Substitutions in a minibinder against a cupin domain-containing protein

The target is a cupin domain-containing protein from Micrococcales, possibly a single domain of it.

Target sequence: MSETKLKKLSVQRKDELPMAPGQTQNAKRYSGVSKENTAVKDLWFGKVVTGPGEISDAHHHGEAETGGYVFKGHGFIRFGERYEEIVTMEEGDFVYVPPFVPHIEGNLSHTEELIWLTTRNPDNIV

Starting binder sequence: GLKLSAAALKVLKILTSGLPDGGKIDPDFKKNYEKVKKEMPDITEEELRAYKKEIDDVYEAAAEAGEKQ

Predicted structure:
């Protein structure tokens, strides 16, 4: 790597983010910083918008460590061997999801959208 | 995708209020009924059983969907 050449910052504009269906009905996953639209090596950072009352399929994030943050709304995550454990989250709360931990997340409000900001390392978004 | 009805979601919200992180909903039906009845005074035991079944069925379906992927 040459010391005389600086790498450039890049900005991903909110209206131009790649979007794909999320893990819940009508959920939308927006890639903010990802291999798809930047030169990241391992990081993924994005936004997930989940409709009222919607619940994801059970899943895990493979090798990725995941951080989540409730930007708007009310969320919950079920986990445990039979999904018997539950945590609820309000705006401003953070969660750490370890590698390979199966979970089900959802929107605890029947009237409001839920907006997560999430990061994964490594970026293993399929 | 999977979705809970508005009534079932209200029941879920009541039953999870005040739980610690990683808590479990109390398995005692009568305790759950008394807690829910405070917020939904017209609910019957039969209706609460139906909403709990809806909640359980939706989570069971979510678990099955994840296993098939």
């Amino acid at each position: 790597m040459s010391e005389t050449k600086l790498k450039k910052l890049s900005v991903q504009r909110k209206d131009e983010l790649p979007m794909a269906p999320g893990q819940t009905q009508n959920a939308k996953r927006y890639s903010g910083v990802s291999k798809e639209n930047t030169a990241v090596k391992d990081l993924w950072f994005g936004k997930v918008v989940t409709g009222p009352g919607e619940i994801s399929d059970a899943h895990h994030h493979g090798e990725a460590e995941t951080g989540g943050y409730v930007f708007k709304g009310h969320g919950f995550i079920r986990f445990g061997e039979r999904y018997e454990e539950i945590v609820t989250m309000e705006e401003g709360d953070f969660v750490y999801v370890p590698p390979f931990v199966p979970h089900i997340e959802g929107n605890l409000s029947h009237t409001e959208e839920l907006i997560w900001l999430t990061t994964r390392n490594p970026d293993n978004i399929v | 995708g999977l979705k809970l009805s508005a009534a079932a979601l209200k029941v879920l919200k009541i039953l999870t209020s005040g739980l610690p992180d990683g808590g479990k909903i109390d398995p005692d039906f009568k305790k759950n009924y008394e807690k829910v009845k405070k917020e939904m005074p017209d609910i019957t035991e039969e209706e609460l059983r139906a909403y709990k079944k809806e909640i359980d069925d939706v989570y069971e379906a979510a678990a099955e969907a994840g296993e098939k992927q």

All structures and binding changes here are computed predictions, not laboratory measurements.

The starting binder serves as the template, and the first variant is L4->E. Loop residue L4 lies against target I55 and shares a backbone hydrogen bond with target G53. The predicted consequence is greatly weakened binding. The binder can no longer be placed reliably, probably because a charged carboxylate is a poor partner for the nonpolar isoleucine.

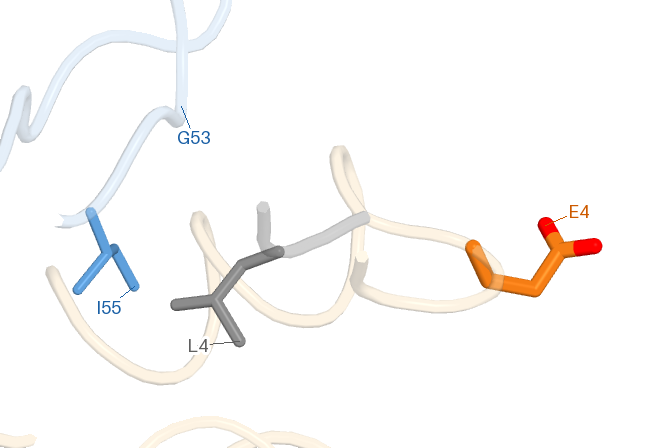
L4->E overlaid on the template's pose near target G53 and I55, with the old side chain gray, the new one orange and target residues blue. Only one of the repeated predictions is pictured each time, with dashes for its possible hydrogen bonds; some don't hold up in repeat predictions, and the text doesn't count them.

L19->Q changes a loop residue that only grazes target I86. Applied to the template, it yields a looser binder in the prediction. Its position on the target is uncertain. So light a contact hardly explains the loss, though leucine may help hold the loop in shape.

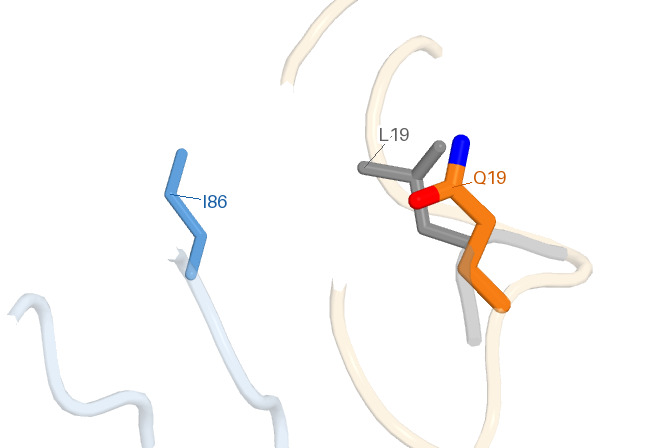
L19->Q beside target I86.

L2->V and L19->A come together. The backbone of loop residue L2 hydrogen-bonds to that of target I55, and L19 brushes target I86. Incorporating the pair is expected to reduce affinity sharply. No dependable arrangement emerges. Both side chains lose nonpolar bulk, and either could be responsible.

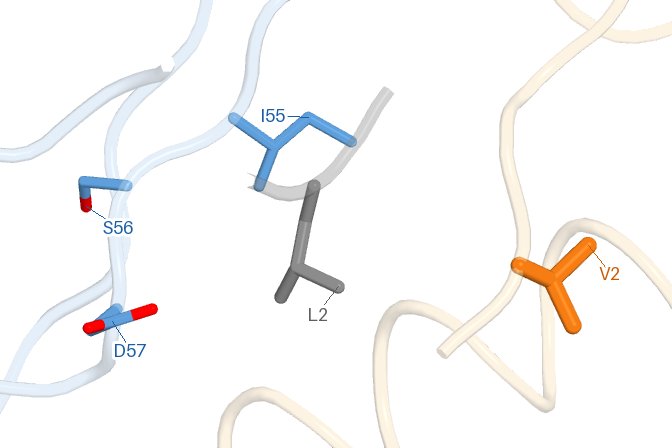
L2->V overlaid on the template's pose, with target I55, S56 and D57.

A62->V alters a helix 3 residue that rests on target I104 and makes a backbone hydrogen bond with target A58. For this variant, the computed strength of binding shrinks greatly. The model cannot settle on a complex. Where the backbones approach so closely, there is probably room for a methyl group but not a branched side chain.

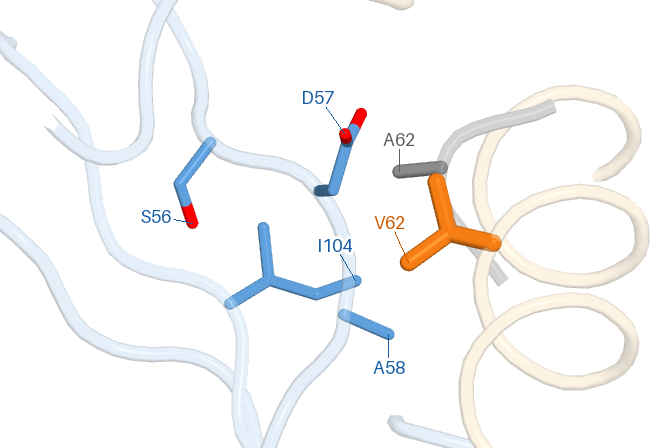
A62->V among target S56, D57, A58 and I104.

The next variant combines L2->F, K13->E and R49->K. L2 pairs with the backbone of target I55, K13 in helix 1 leans on target L108, and R49 in helix 3 has no lasting target contact. Relative to the template, the set makes the predicted interaction stronger. F2 keeps the backbone bond, E13 only skims target L108, and K49 stays out of contact. Target D57 gains a hydrogen bond from the backbone of binder G1 and loses one from binder Q69. A better seated N-terminus may explain the gain, but no substitution is isolated. All three enter the template.

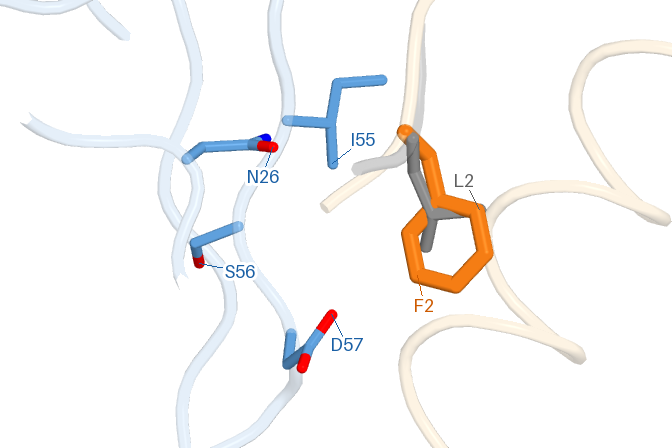
L2->F with target N26, I55, S56 and D57.

L4->I is paired with A62->L. L4 touches target I55 and A62 touches target I104, and their backbones bond to target G53 and A58, respectively. The modelled consequence is much weaker binding. The placement is too uncertain to read contacts from. Crowding at position 62 would agree with the valine result, although isoleucine's different branching at position 4 may also matter.

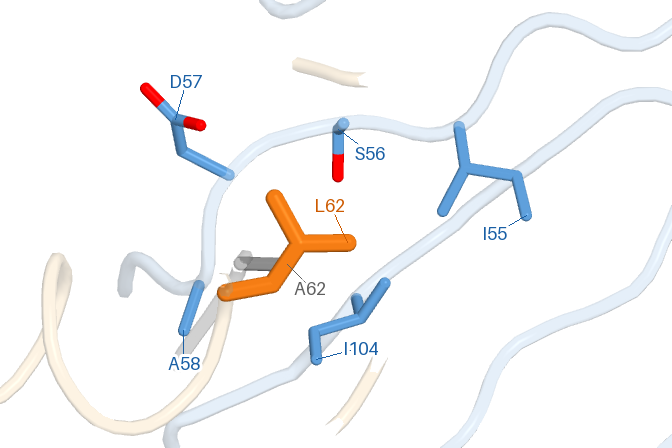
A62->L with target I55, D57, A58 and I104.

A6->P and L9->V both fall in helix 1, where A6 meets target H110 and L9 lies across target L108, S109 and H110. Applied together, they yield a far tighter predicted binder. The new residues keep the same partners, and binder K3 now rests against target E54. Proline may stiffen the start of the helix, where its missing amide hydrogen costs little, and the shorter valine may fit the target loop more snugly. Their shares are unknown, and both are carried forward.

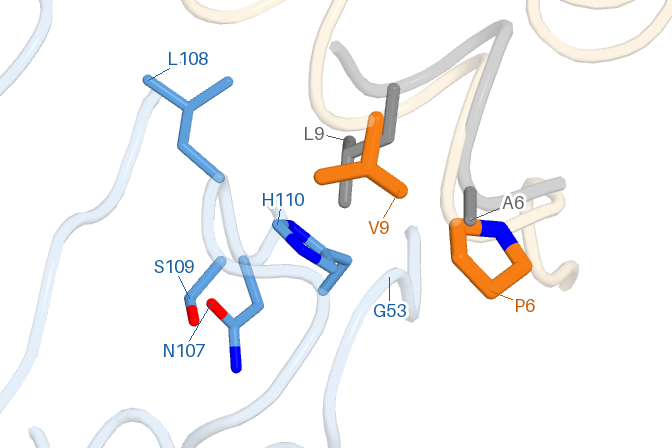
A6->P and L9->V facing target L108, S109 and H110.

P6->R replaces the new proline, which sits against target H110. Incorporating it is predicted to reduce affinity. R6 still reaches that histidine, so the contacts leave the loss unexplained. A compact, rigid ring may suit this spot better than a long, charged chain, and P6 stays.

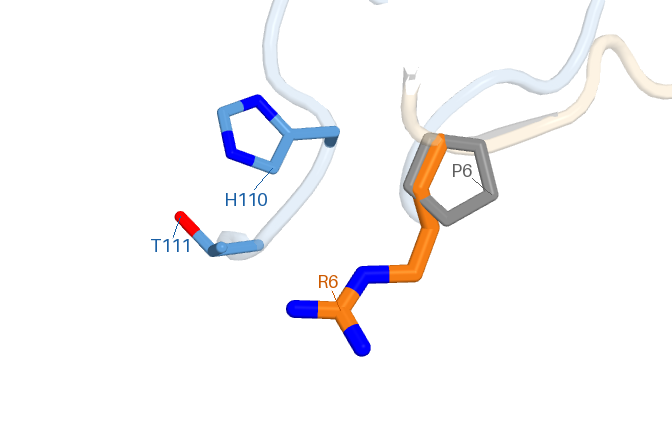
P6->R beside target H110 and T111.

I25->V, Y59->E and G66->A are made together. Loop residue I25 contacts target I86. In helix 3, Y59 nestles among target I55, F76, R78 and I104, while G66 grazes target D57 and A58. For this variant, the expected strength of binding falls steeply. No reliable complex is found. Putting a carboxylate in place of a ring on a largely hydrophobic patch is the likeliest cause, though the other substitutions may contribute.

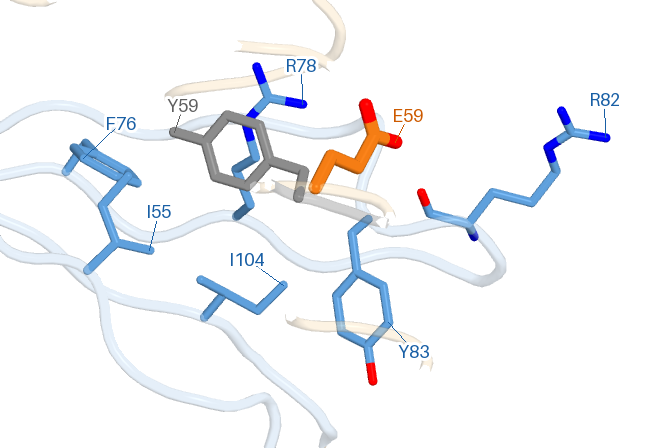
Y59->E overlaid on the template's pose, with target I55, F76, R78 and I104.

G1->Y, K3->M and P6->N rework the N-terminal region. The G1 backbone bonds to target D57, K3 lies on target E54, and P6 on target H110. Relative to the template, they make the computed interaction much weaker. Y1 contacts target T24 and Q25 in place of the hydrogen bond, while M3 and N6 keep their partners. The lost bond, the lost proline or both could account for the drop.

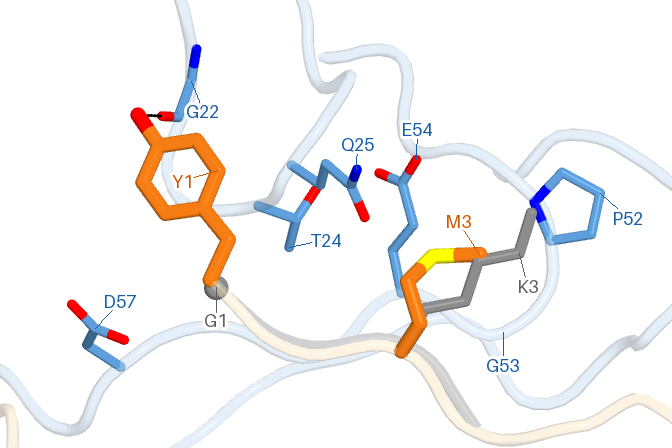
G1->Y and K3->M with target T24, Q25, E54 and D57.

Another variant carries G1->L, L12->T and I55->T. G1 bonds to target D57, L12 in helix 1 touches target L108, and the binder's own I55, in helix 3, brushes target R78. The predicted consequence is weakened binding. L1 only skims target Q25 and N26, T12 hardly reaches target L108, and T55 has no stable partner. Binder F2 gains contact with target I55 and D57, but E13 no longer rests on target H74, nor A62 on target I104. Thinner packing along the helices may outweigh what F2 gains.

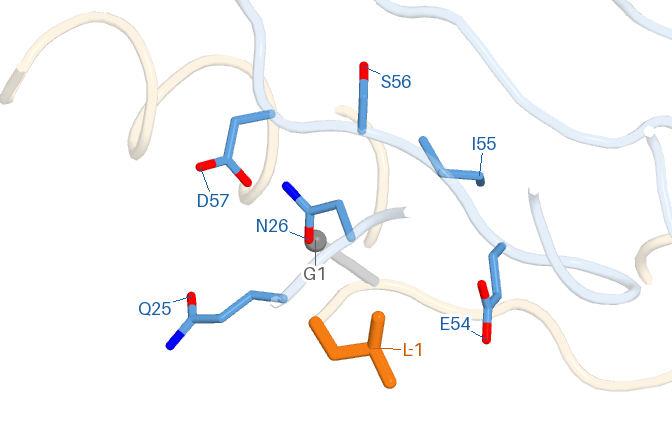
G1->L near target Q25, N26 and D57.

Y59->F removes the hydroxyl from the ring lying among target I55, F76, R78 and I104. Applied alone, it yields a tighter binder in the model. F59 keeps the same neighbours, which suggests that the ring does the work and that the hydroxyl is costly to bury in these mostly nonpolar surroundings. F59 joins the template.

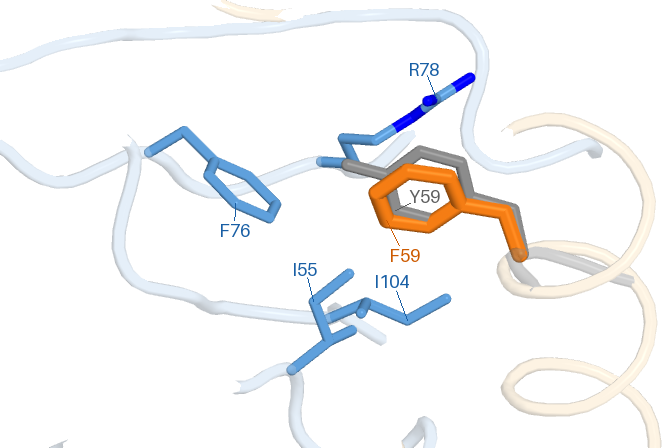
Y59->F among target I55, F76, R78 and I104.

I55->F enlarges the binder residue that lightly touches target R78. Incorporating it is not expected to alter affinity appreciably. F55 makes no persistent target contact, so this position seems peripheral. The template keeps isoleucine.

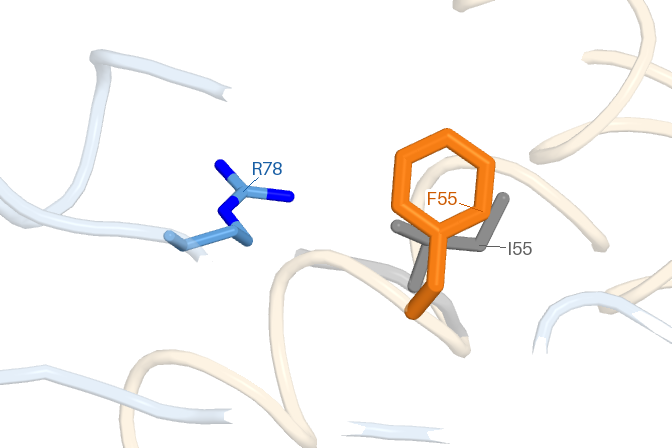
Binder I55->F near target R78.

K24->L changes a loop residue lying against target E84. For this variant, the predicted strength of binding persists at about the same level. L24 touches the same glutamate, implying that lysine's positive charge adds little here. K24 is retained.

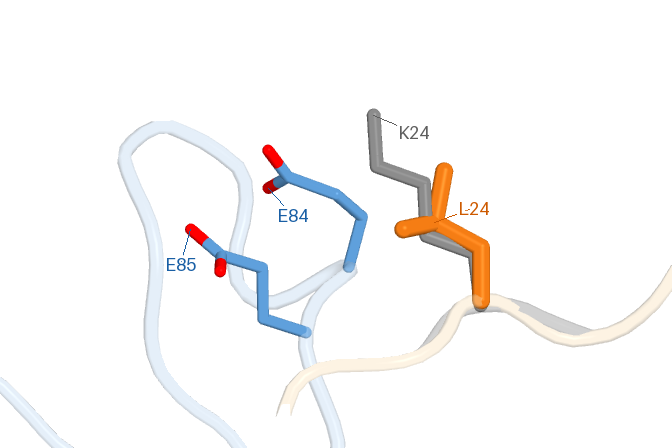
K24->L beside target E84 and E85.

K3->S and L12->P replace residues that contact target E54 and L108, respectively. Relative to the template, they make the modelled interaction far weaker. The binder has no trustworthy placement. Unlike position 6, position 12 lies well inside helix 1, where proline probably breaks the helical hydrogen bonding, though the serine's effect cannot be separated.

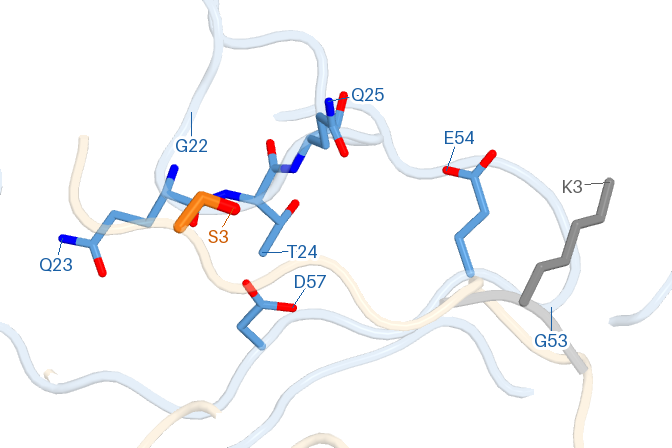
K3->S overlaid on the template's pose, near target Q25, G53 and E54.

E13->D, P20->K and G23->K are combined. In the current template, E13 rests on target H74 and hydrogen-bonds to it. In the loop, P20 grazes target I86 and G23 pairs with that residue's backbone. The computed consequence is weaker binding. D13 keeps the hydrogen bond but lies against target L108, and both lysines preserve the earlier contacts. The contacts explain little, but the loop's shape may depend on proline's rigidity or on backbone angles that suit glycine.

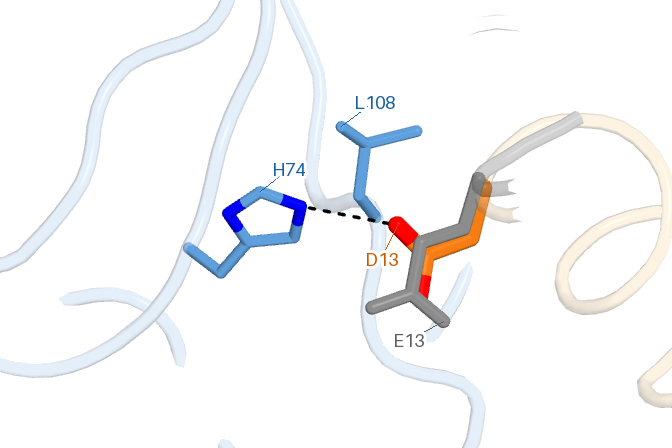
E13->D with target H74 and L108.

K3->N and L12->F return to the residues touching target E54 and L108. Applied together, they yield a binder predicted to be roughly equivalent to the template. N3 only brushes target P52, G53 and E54, while F12 reaches target F76 as well as L108. Binder E13 gains contact with target L108 and loses its hydrogen bond to target H74. Gains and losses may cancel, and the template is unchanged.

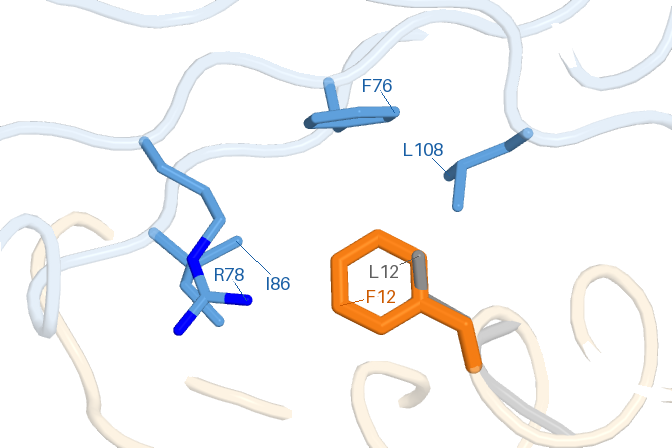
L12->F among target F76, R78, I86 and L108.

T16->G removes a helix 1 side chain that sits on target I86. Incorporating it is predicted to reduce affinity greatly. G16 makes only glancing contact with target I86 and T88. Binder D21 parts from target V87, G22 loses its backbone bond to target I86, and K3 leaves target E54. Threonine probably braces the following loop against the target strand, whereas glycine leaves a gap and loosens the helix.

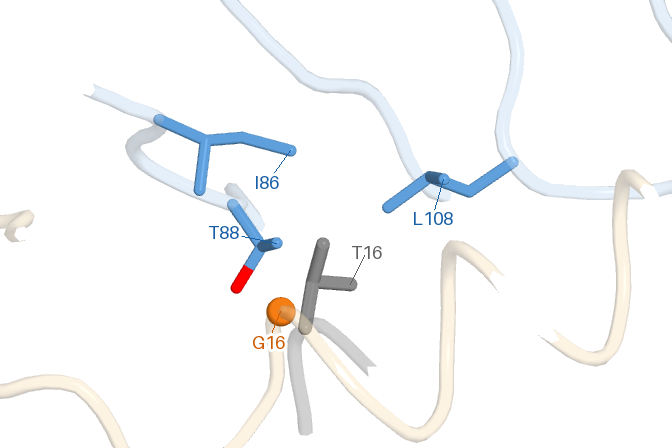
T16->G with target I86, T88 and L108.

L12->K, E13->Q and F59->H are introduced together. L12 contacts target L108, E13 bonds to target H74, and F59 sits among target I55, F76, R78 and I104. For this variant, the computed strength of binding shrinks drastically. The model offers no convincing arrangement. Making two hydrophobic contacts polar is a plausible cause, but no single substitution can be blamed.

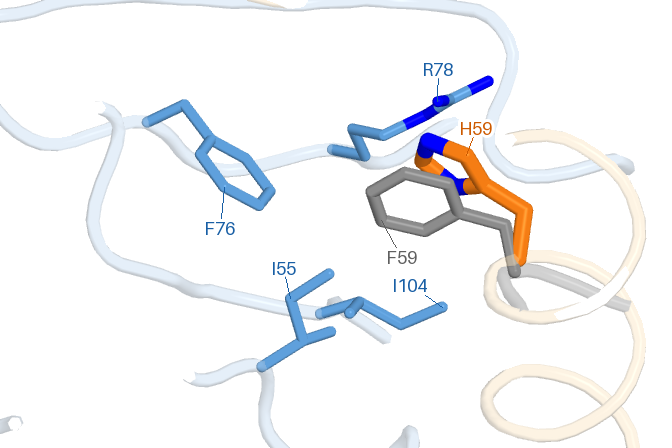
F59->H overlaid on the template's pose, with target I55, F76, R78 and I104.

The best design overall carries L2->F, A6->P, L9->V, K13->E, R49->K and Y59->F. It is predicted to bind far better than the starting binder, and its interface is modelled with confidence.

Final binder sequence: GFKLSPAAVKVLEILTSGLPDGGKIDPDFKKNYEKVKKEMPDITEEELKAYKKEIDDVFEAAAEAGEKQ

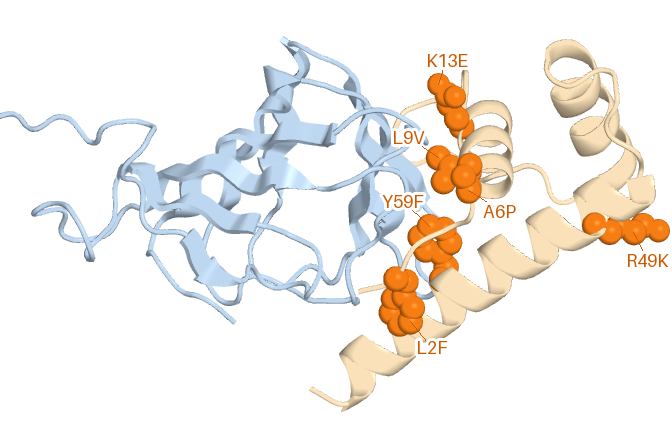
The whole final complex, with the target pale blue, the binder pale orange and the side chains that differ from the start as orange spheres.

The predictions favor a nonpolar aromatic ring at binder position 59, against target I55, F76, R78 and I104. Phenylalanine does better than tyrosine, and variants containing glutamate or histidine there fare badly. Nearby, position 62 does best as a small alanine, its backbone bonded to target A58.

On helix 1, they favor P6 and V9 as a pair against the target loop from L108 to H110, a sizeable hydrophobic residue at position 12, and T16 on target I86. E13 offers a hydrogen bond to target H74, though its separate value is untested.

Backbone hydrogen bonds carry much of the rest: binder G1, F2 and L4 with target D57, I55 and G53, and binder G22 and G23 with target I86. The predictions favor keeping these loops as they are, including the leucines at positions 4 and 19, while binder positions 24 and 55 tolerate the hydrophobic replacements tried. They argue against negative charge at position 4, arginine at 6, glycine at 16, extra bulk at 62 and, less directly, proline or polar residues at 12.